Stepwise changes to a minibinder against an S24 family peptidase

The target was an S24 family peptidase from Lactobacillaceae, possibly a single domain of it.

Target sequence: MGLKADTVVDKIHDTVVQLLPARQQNVYTYTEDQLKQQQNENVLPFPEQREIVTGCGTAAGAPIDGDTQDAEVSKTRVNVGDIPSSADEIVTVEGDSMEPDYPKYSQIFVRWQDTIDDGDLAVVRVADEGVTFKQVSRDYQQKKIVLHSLNDAYPDRYLDPEDVSIIGVVLN

Starting binder sequence: MSAEEKRRLIRELRRLLWREFRRQGLLEDPSANKFLNNLWFAEGDGEISVEEVEAFIRRVEGYPGFAPKRPELEEFKRALRQ

Predicted structure:
Amino acid sequence: MGLKADTVVDKIHDTVVQLLPARQQNVYTYTEDQLKQQQNENVLPFPEQREIVTGCGTAAGAPIDGDTQDAEVSKTRVNVGDIPSSADEIVTVEGDSMEPDYPKYSQIFVRWQDTIDDGDLAVVRVADEGVTFKQVSRDYQQKKIVLHSLNDAYPDRYLDPEDVSIIGVVLN
Amino acid sequence: MSAEEKRRLIRELRRLLWREFRRQGLLEDPSANKFLNNLWFAEGDGEISVEEVEAFIRRVEGYPGFAPKRPELEEFKRALRQ
Repeated sequence: MGLKADTVVDKIHDTVVQLLPARQQNVYTYTEDQLKQQQNENVLPFPEQREIVTGCGTAAGAPIDGDTQDAEVSKTRVNVGDIPSSADEIVTVEGDSMEPDYPKYSQIFVRWQDTIDDGDLAVVRVADEGVTFKQVSRDYQQKKIVLHSLNDAYPDRYLDPEDVSIIGVVLN
Repeated sequence: MSAEEKRRLIRELRRLLWREFRRQGLLEDPSANKFLNNLWFAEGDGEISVEEVEAFIRRVEGYPGFAPKRPELEEFKRALRQ
């Protein structure tokens, strides 16, 4: 007994046995309430969390040097209530091409999928340029993918199908 | 099959193929991008033939590292011919 490492439970036991019976009962009532609360939460004693990927911040505007597919994807833990349940990634907007709706340095929530419709807000990879955040659509006559910036100062881009990879849809 | 049903099937195929290309690290491959985006165009105009869809699937199954014949793709091929 004396050579074992003390656990919190061992410390509680050693203290409680020194208490008068009425105080022991108070401790029991408190521990019973804690157990009931834990059972009702059906989660860990901290707020419910899940792991989410944090992007390198190239979702909008000009591509950023060093933001490539072979960079390690960073991950973080977030409280479930802070982001949409279907989000796979949080990306920081690094440019102004989607202003005013998405200001520089704001965050967007991305679900990883390529199944988007014309006019959806999406994160895409452009060959030789990197990752960008745009409104995406098809031009059927030219058979081009159209990247539209919500900021009117930026012209539309018409890209060949082989040069665009759809990464995900923006949820916010 | 109606145009709406064909579009729904093509959309499901896009989801399946994109997931496999992503798993295999092929989303930077220009040929994979071209396949996926051509399916997106076909979803909108409905002009792709069953033979063209089957040819796309065969090309995907021939990519290095692609898992051999996924049950989902085999089921999809059968649905196309109904």

All structures and binding outcomes below are computed predictions, and none was tested experimentally.

Step 1 made the change F41P, which, according to the structural model, greatly decreased binding relative to the starting design, the initial baseline. Binder Phe41 had rested against target Arg138, Tyr140, Lys143, Lys144 and Ile145, whereas the variant could not be placed reliably. Proline probably both vacated this pocket and distorted helix 2.

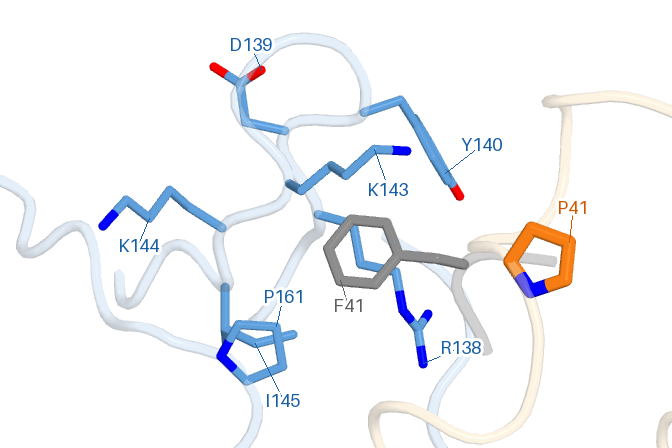
F41P near target Arg138, Tyr140, Lys143 and Ile145, with the old side chain gray, the new one orange and target residues blue. The close-ups each come from a single predicted structure, whose polar contacts are dashed; the text goes by what most predictions agree on, which may be fewer bonds.

What R8E did to predicted binding in step 2 was essentially nothing, and the baseline stood. Neither side chain at this helix 1 position made lasting contact with the target, which may explain why charge reversal was tolerated.

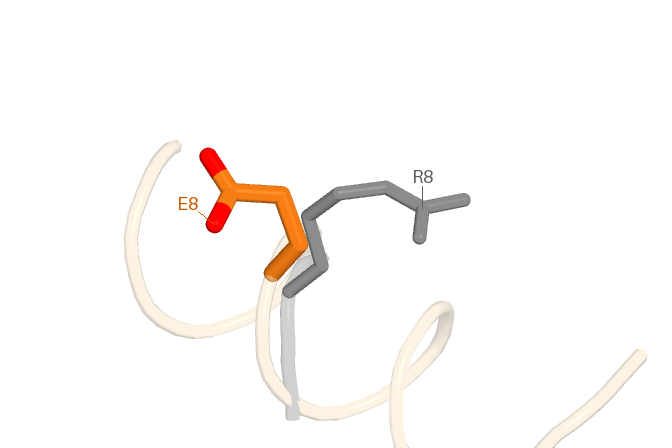
R8E, with no target residue close enough to draw.

Following L27S and W40T in step 3, the binder was predicted to bind more weakly. Trp40, in helix 2, had lain against target Ile116, Asp117, Val136, Ser137, Arg138, Ile145 and Ile166, hydrogen-bonding to Ile116 and Arg138. The small threonine kept only packing against Arg138, while loop residue 27 lost its backbone hydrogen bond to target Ser165. The binder also shifted, rearranging helix 1 contacts. Losing the indole was the likelier cause, though it was not isolated.

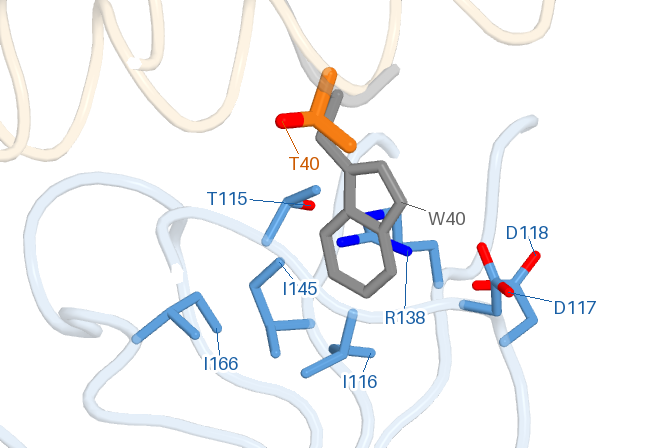
W40T near target Ile116, Arg138, Ile145 and Ile166.

Step 4 combined W18L, E28I and N33W, which the model indicated would sharply decrease binding. No dependable complex emerged. Binder Trp18 had covered target Trp112, Gln113, Asp114 and Ile167 and hydrogen-bonded to the Ile166 backbone. Binder Glu28 had formed a salt bridge with target Arg125, and binder Asn33 a hydrogen bond to the target's Glu162 backbone. Any of these interactions could have mattered.

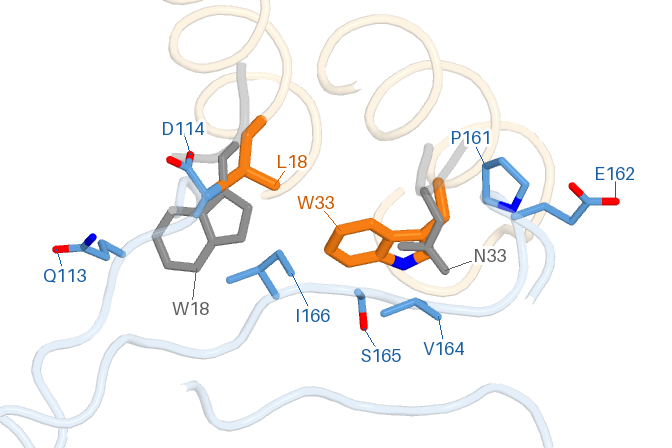
N33W and W18L near target Gln113, Asp114, Glu162 and Ile166.

In step 5, the effect of R22Y, N33I and L36A on predicted binding was a large reduction. Tyr22 lay against target Trp112 as arginine had, and position 36 still only grazed target Asp114. Ile33, however, lost the hydrogen bond to target Glu162 and the packing against Val164 and Ser165. This suggested a need for a polar donor there, although the other changes may have contributed.

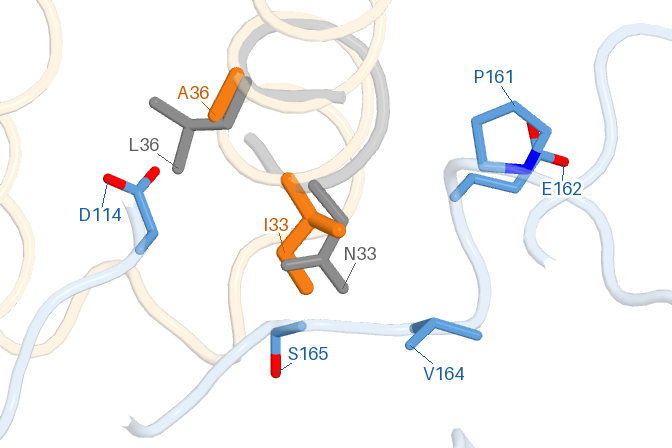
N33I and L36A near target Asp114, Glu162, Val164 and Ser165.

After R15A and N33R in step 6, the binder was expected to bind more strongly, and it became the baseline. Position 15, in helix 1, stayed at the fringe of target Asp114 and Thr115. Arg33 kept the hydrogen bond to target Glu162 and brought positive charge to an acidic patch, but lost contact with Val164. Binder Arg14 gained packing against Asp114, while Leu27 lost its hydrogen bond and Glu28 its packing. These mixed effects did not single out either change.

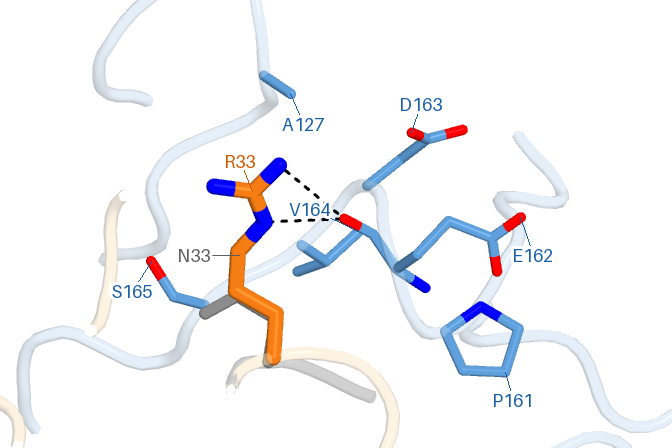
N33R near target Ala127, Glu162, Asp163 and Ser165.

Step 7 introduced E28D and R33N, which left modelled binding about the same and were not retained. Asp28 gave up a marginal contact with target Arg125. Asn33 kept the bond to target Glu162 and regained Val164, and binder Leu27 again bonded to target Ser165. Either donor thus appeared workable at position 33.

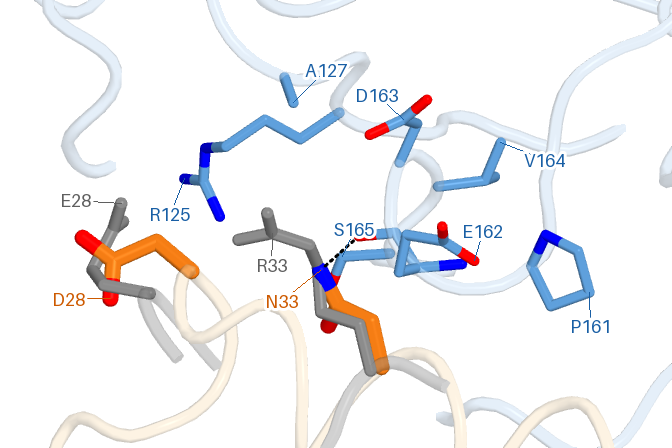
R33N and E28D near target Arg125, Glu162, Val164 and Ser165.

What F41W did to predicted binding in step 8 was reduce it greatly. Of the phenylalanine's target partners, tryptophan kept only Lys143, reaching Pro161 instead of the rest, and binder Trp18 lost contact with target Ile167. The pocket apparently suited a phenyl ring but not the bulkier indole.

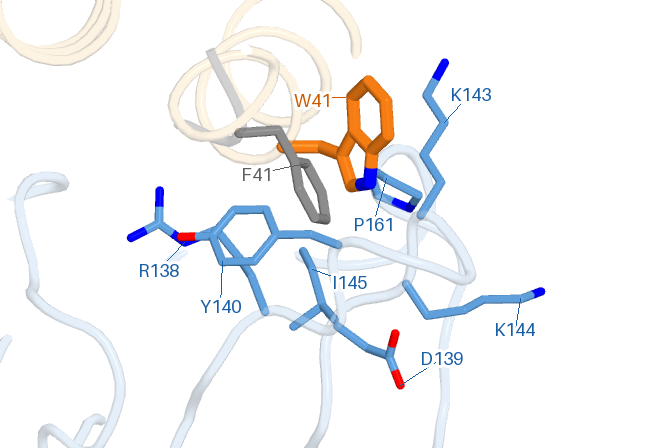
F41W near target Arg138, Tyr140, Lys143, Ile145 and Pro161.

Following L16F in step 9, the binder was predicted to bind more strongly, and the change entered the baseline. Neither residue at this helix 1 position engaged the target steadily, so the contacts did not explain the gain. Better packing within the binder was one possibility.

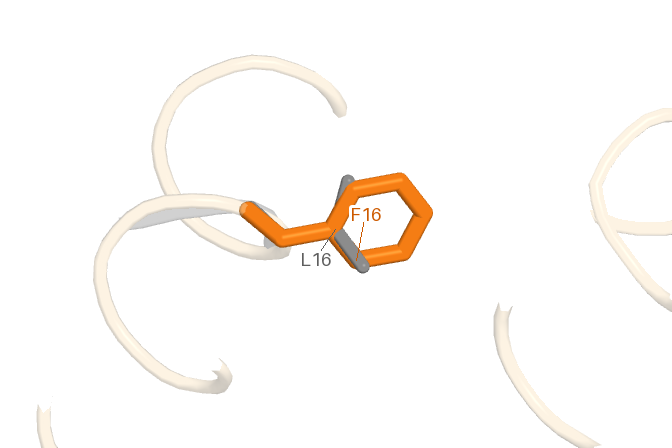
L16F, with no target residue within drawing range.

Step 10 made the loop change D45L, which by the model's account left binding essentially unaffected and was not kept. Leucine lay against target Tyr140 as aspartate had, suggesting that this contact did not require a charge. Binder Glu43 also came near the like-charged target Asp117.

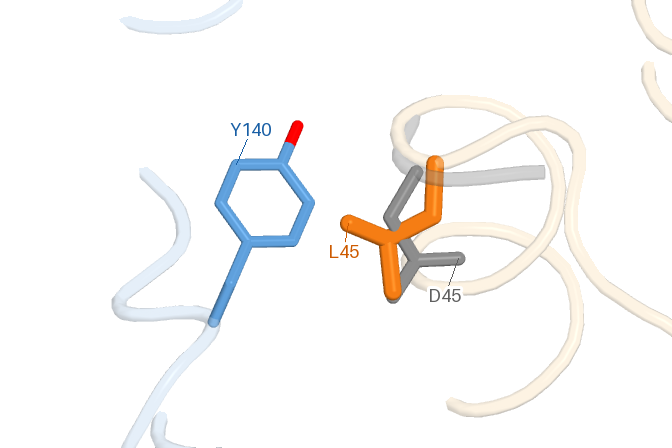
D45L beside target Tyr140, with the old binder laid onto the new pose.

In step 11, R14K, R33Q and F41N together reduced predicted binding severely. The model found no convincing arrangement of the complex. Binder Arg14 had held target Asp114 through a salt bridge and a hydrogen bond to its backbone, and Arg33 had bonded to target Glu162. Lysine and glutamine remained donors, so placing a small polar asparagine in the Phe41 pocket seemed the harshest change, though it was not tested alone.

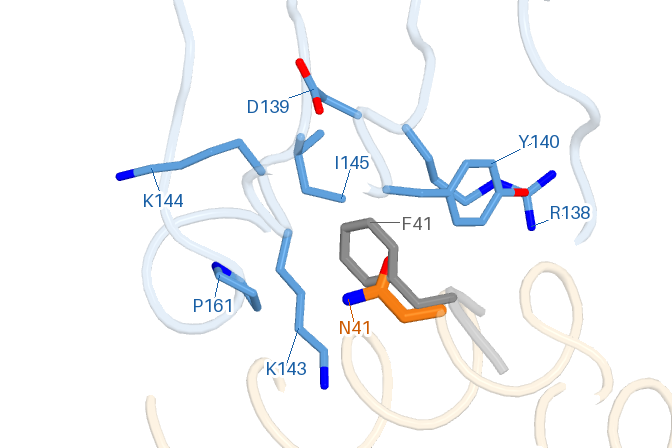
F41N near target Arg138, Tyr140, Lys143 and Ile145, with the variant laid onto the earlier design's pose.

After K6R, A15R and R33N in step 12, the binder was expected to bind more weakly. Position 6 stayed off the interface, Arg15 packed against target Thr115, and Asn33 regained target Val164. Binder Leu27 and Glu28 recovered their bonds to target Ser165 and Arg125. These added contacts did not explain the decline. Since step 7 had tolerated Asn33, Arg15 was a plausible suspect.

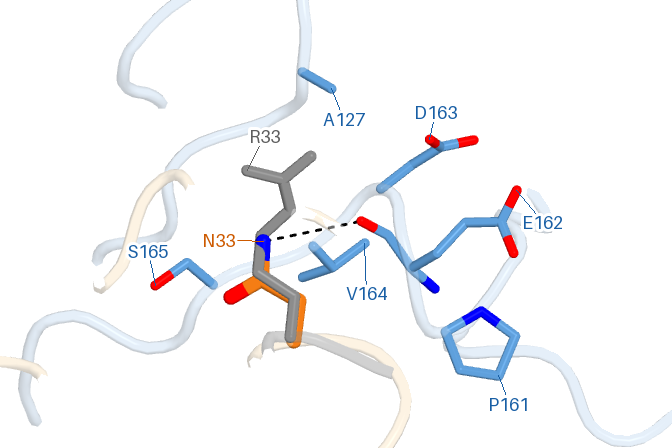
R33N near target Glu162, Val164 and Ser165.

Step 13 combined R14M, E28R and G44Q, which greatly decreased modelled binding. No reliable complex was obtained. Methionine could not reproduce the salt bridge to target Asp114, and Arg28 would have placed positive charge near target Arg125. Glutamine may also have strained the loop where Gly44 had skirted target Arg138 and Tyr140. Their effects could not be separated.

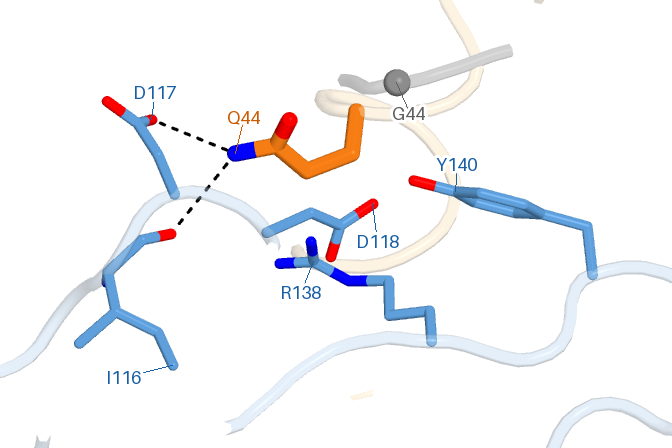
G44Q near target Asp117, Arg138 and Tyr140.

What A15K and E43D did to predicted binding in step 14 was reduce it. Position 15 remained peripheral to target Asp114 and Thr115, as did position 43, in helix 2, to target Arg138. Binder Trp40 lost contact with target Ser137. The contacts explained little, but the result echoed step 12 in hinting against a long basic residue at position 15.

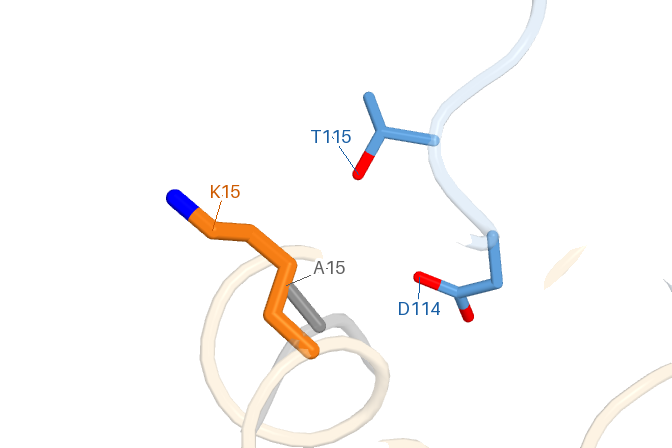
A15K near target Asp114 and Thr115.

Following E28D, D45E and V50M in step 15, the binder was predicted to bind more strongly, and all three were kept. Asp28 formed a salt bridge with target Arg125, which glutamate had only brushed. Glu45 stayed against target Tyr140 and added a hydrogen bond through its own backbone. Position 50, in helix 3, remained off the interface, and binder Arg11 lost its salt bridge to target Asp117. The new polar contacts may have helped, although Asp28 had formed no such bridge in step 7.

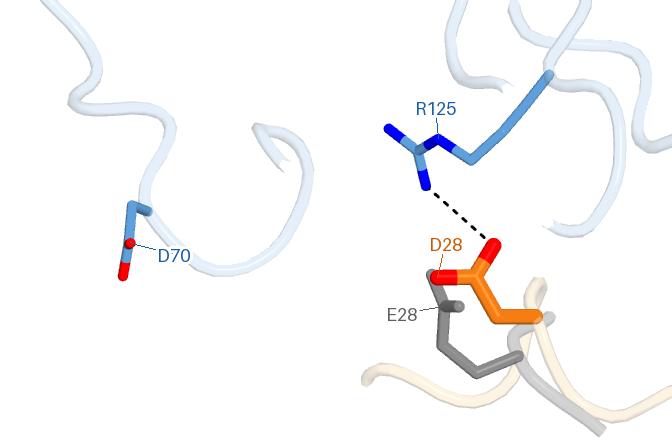
E28D near target Asp70 and Arg125.

This last variant was the best overall, with a confidently modelled interface and far better predicted binding than the start. It carried R15A, L16F, E28D, N33R, D45E and V50M.

Final binder sequence: MSAEEKRRLIRELRAFLWREFRRQGLLDDPSARKFLNNLWFAEGEGEISMEEVEAFIRRVEGYPGFAPKRPELEEFKRALRQ

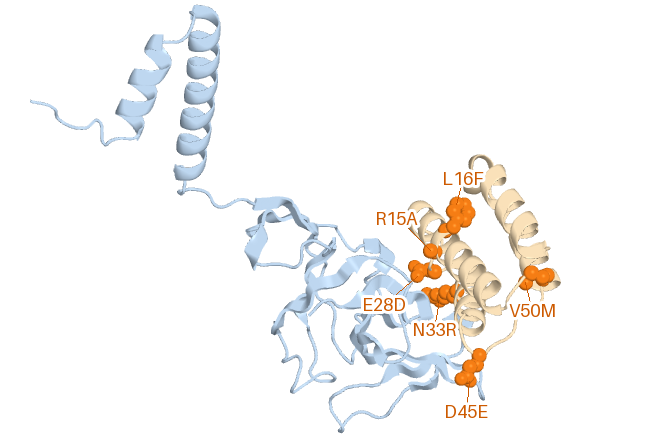
The final complex, with the target pale blue, the binder pale orange and side chains differing from the start as orange spheres.

Overall, the predictions favored three aromatic anchors on the binder: Trp18 near target Trp112 and Ile167, Trp40 among target Ile116, Ile145 and Ile166, and Phe41 between target Arg138, Tyr140, Lys143 and Ile145. Only the last was tested alone, and it tolerated neither proline nor tryptophan. Around these, the favored binder placed Arg14 at target Asp114, Arg22 against target Trp112, an acid at position 28 facing target Arg125, and Glu45 against target Tyr140. Position 33 accepted arginine or asparagine beside target Glu162, while Asn37, never varied, hydrogen-bonded to the target backbone at Pro161 and Val164. Phenylalanine was preferred to leucine at position 16. On the evidence of combined changes only, the predictions argued against shrinking either tryptophan, replacing Arg14, or placing a hydrophobic residue at position 33 or a long basic one at position 15.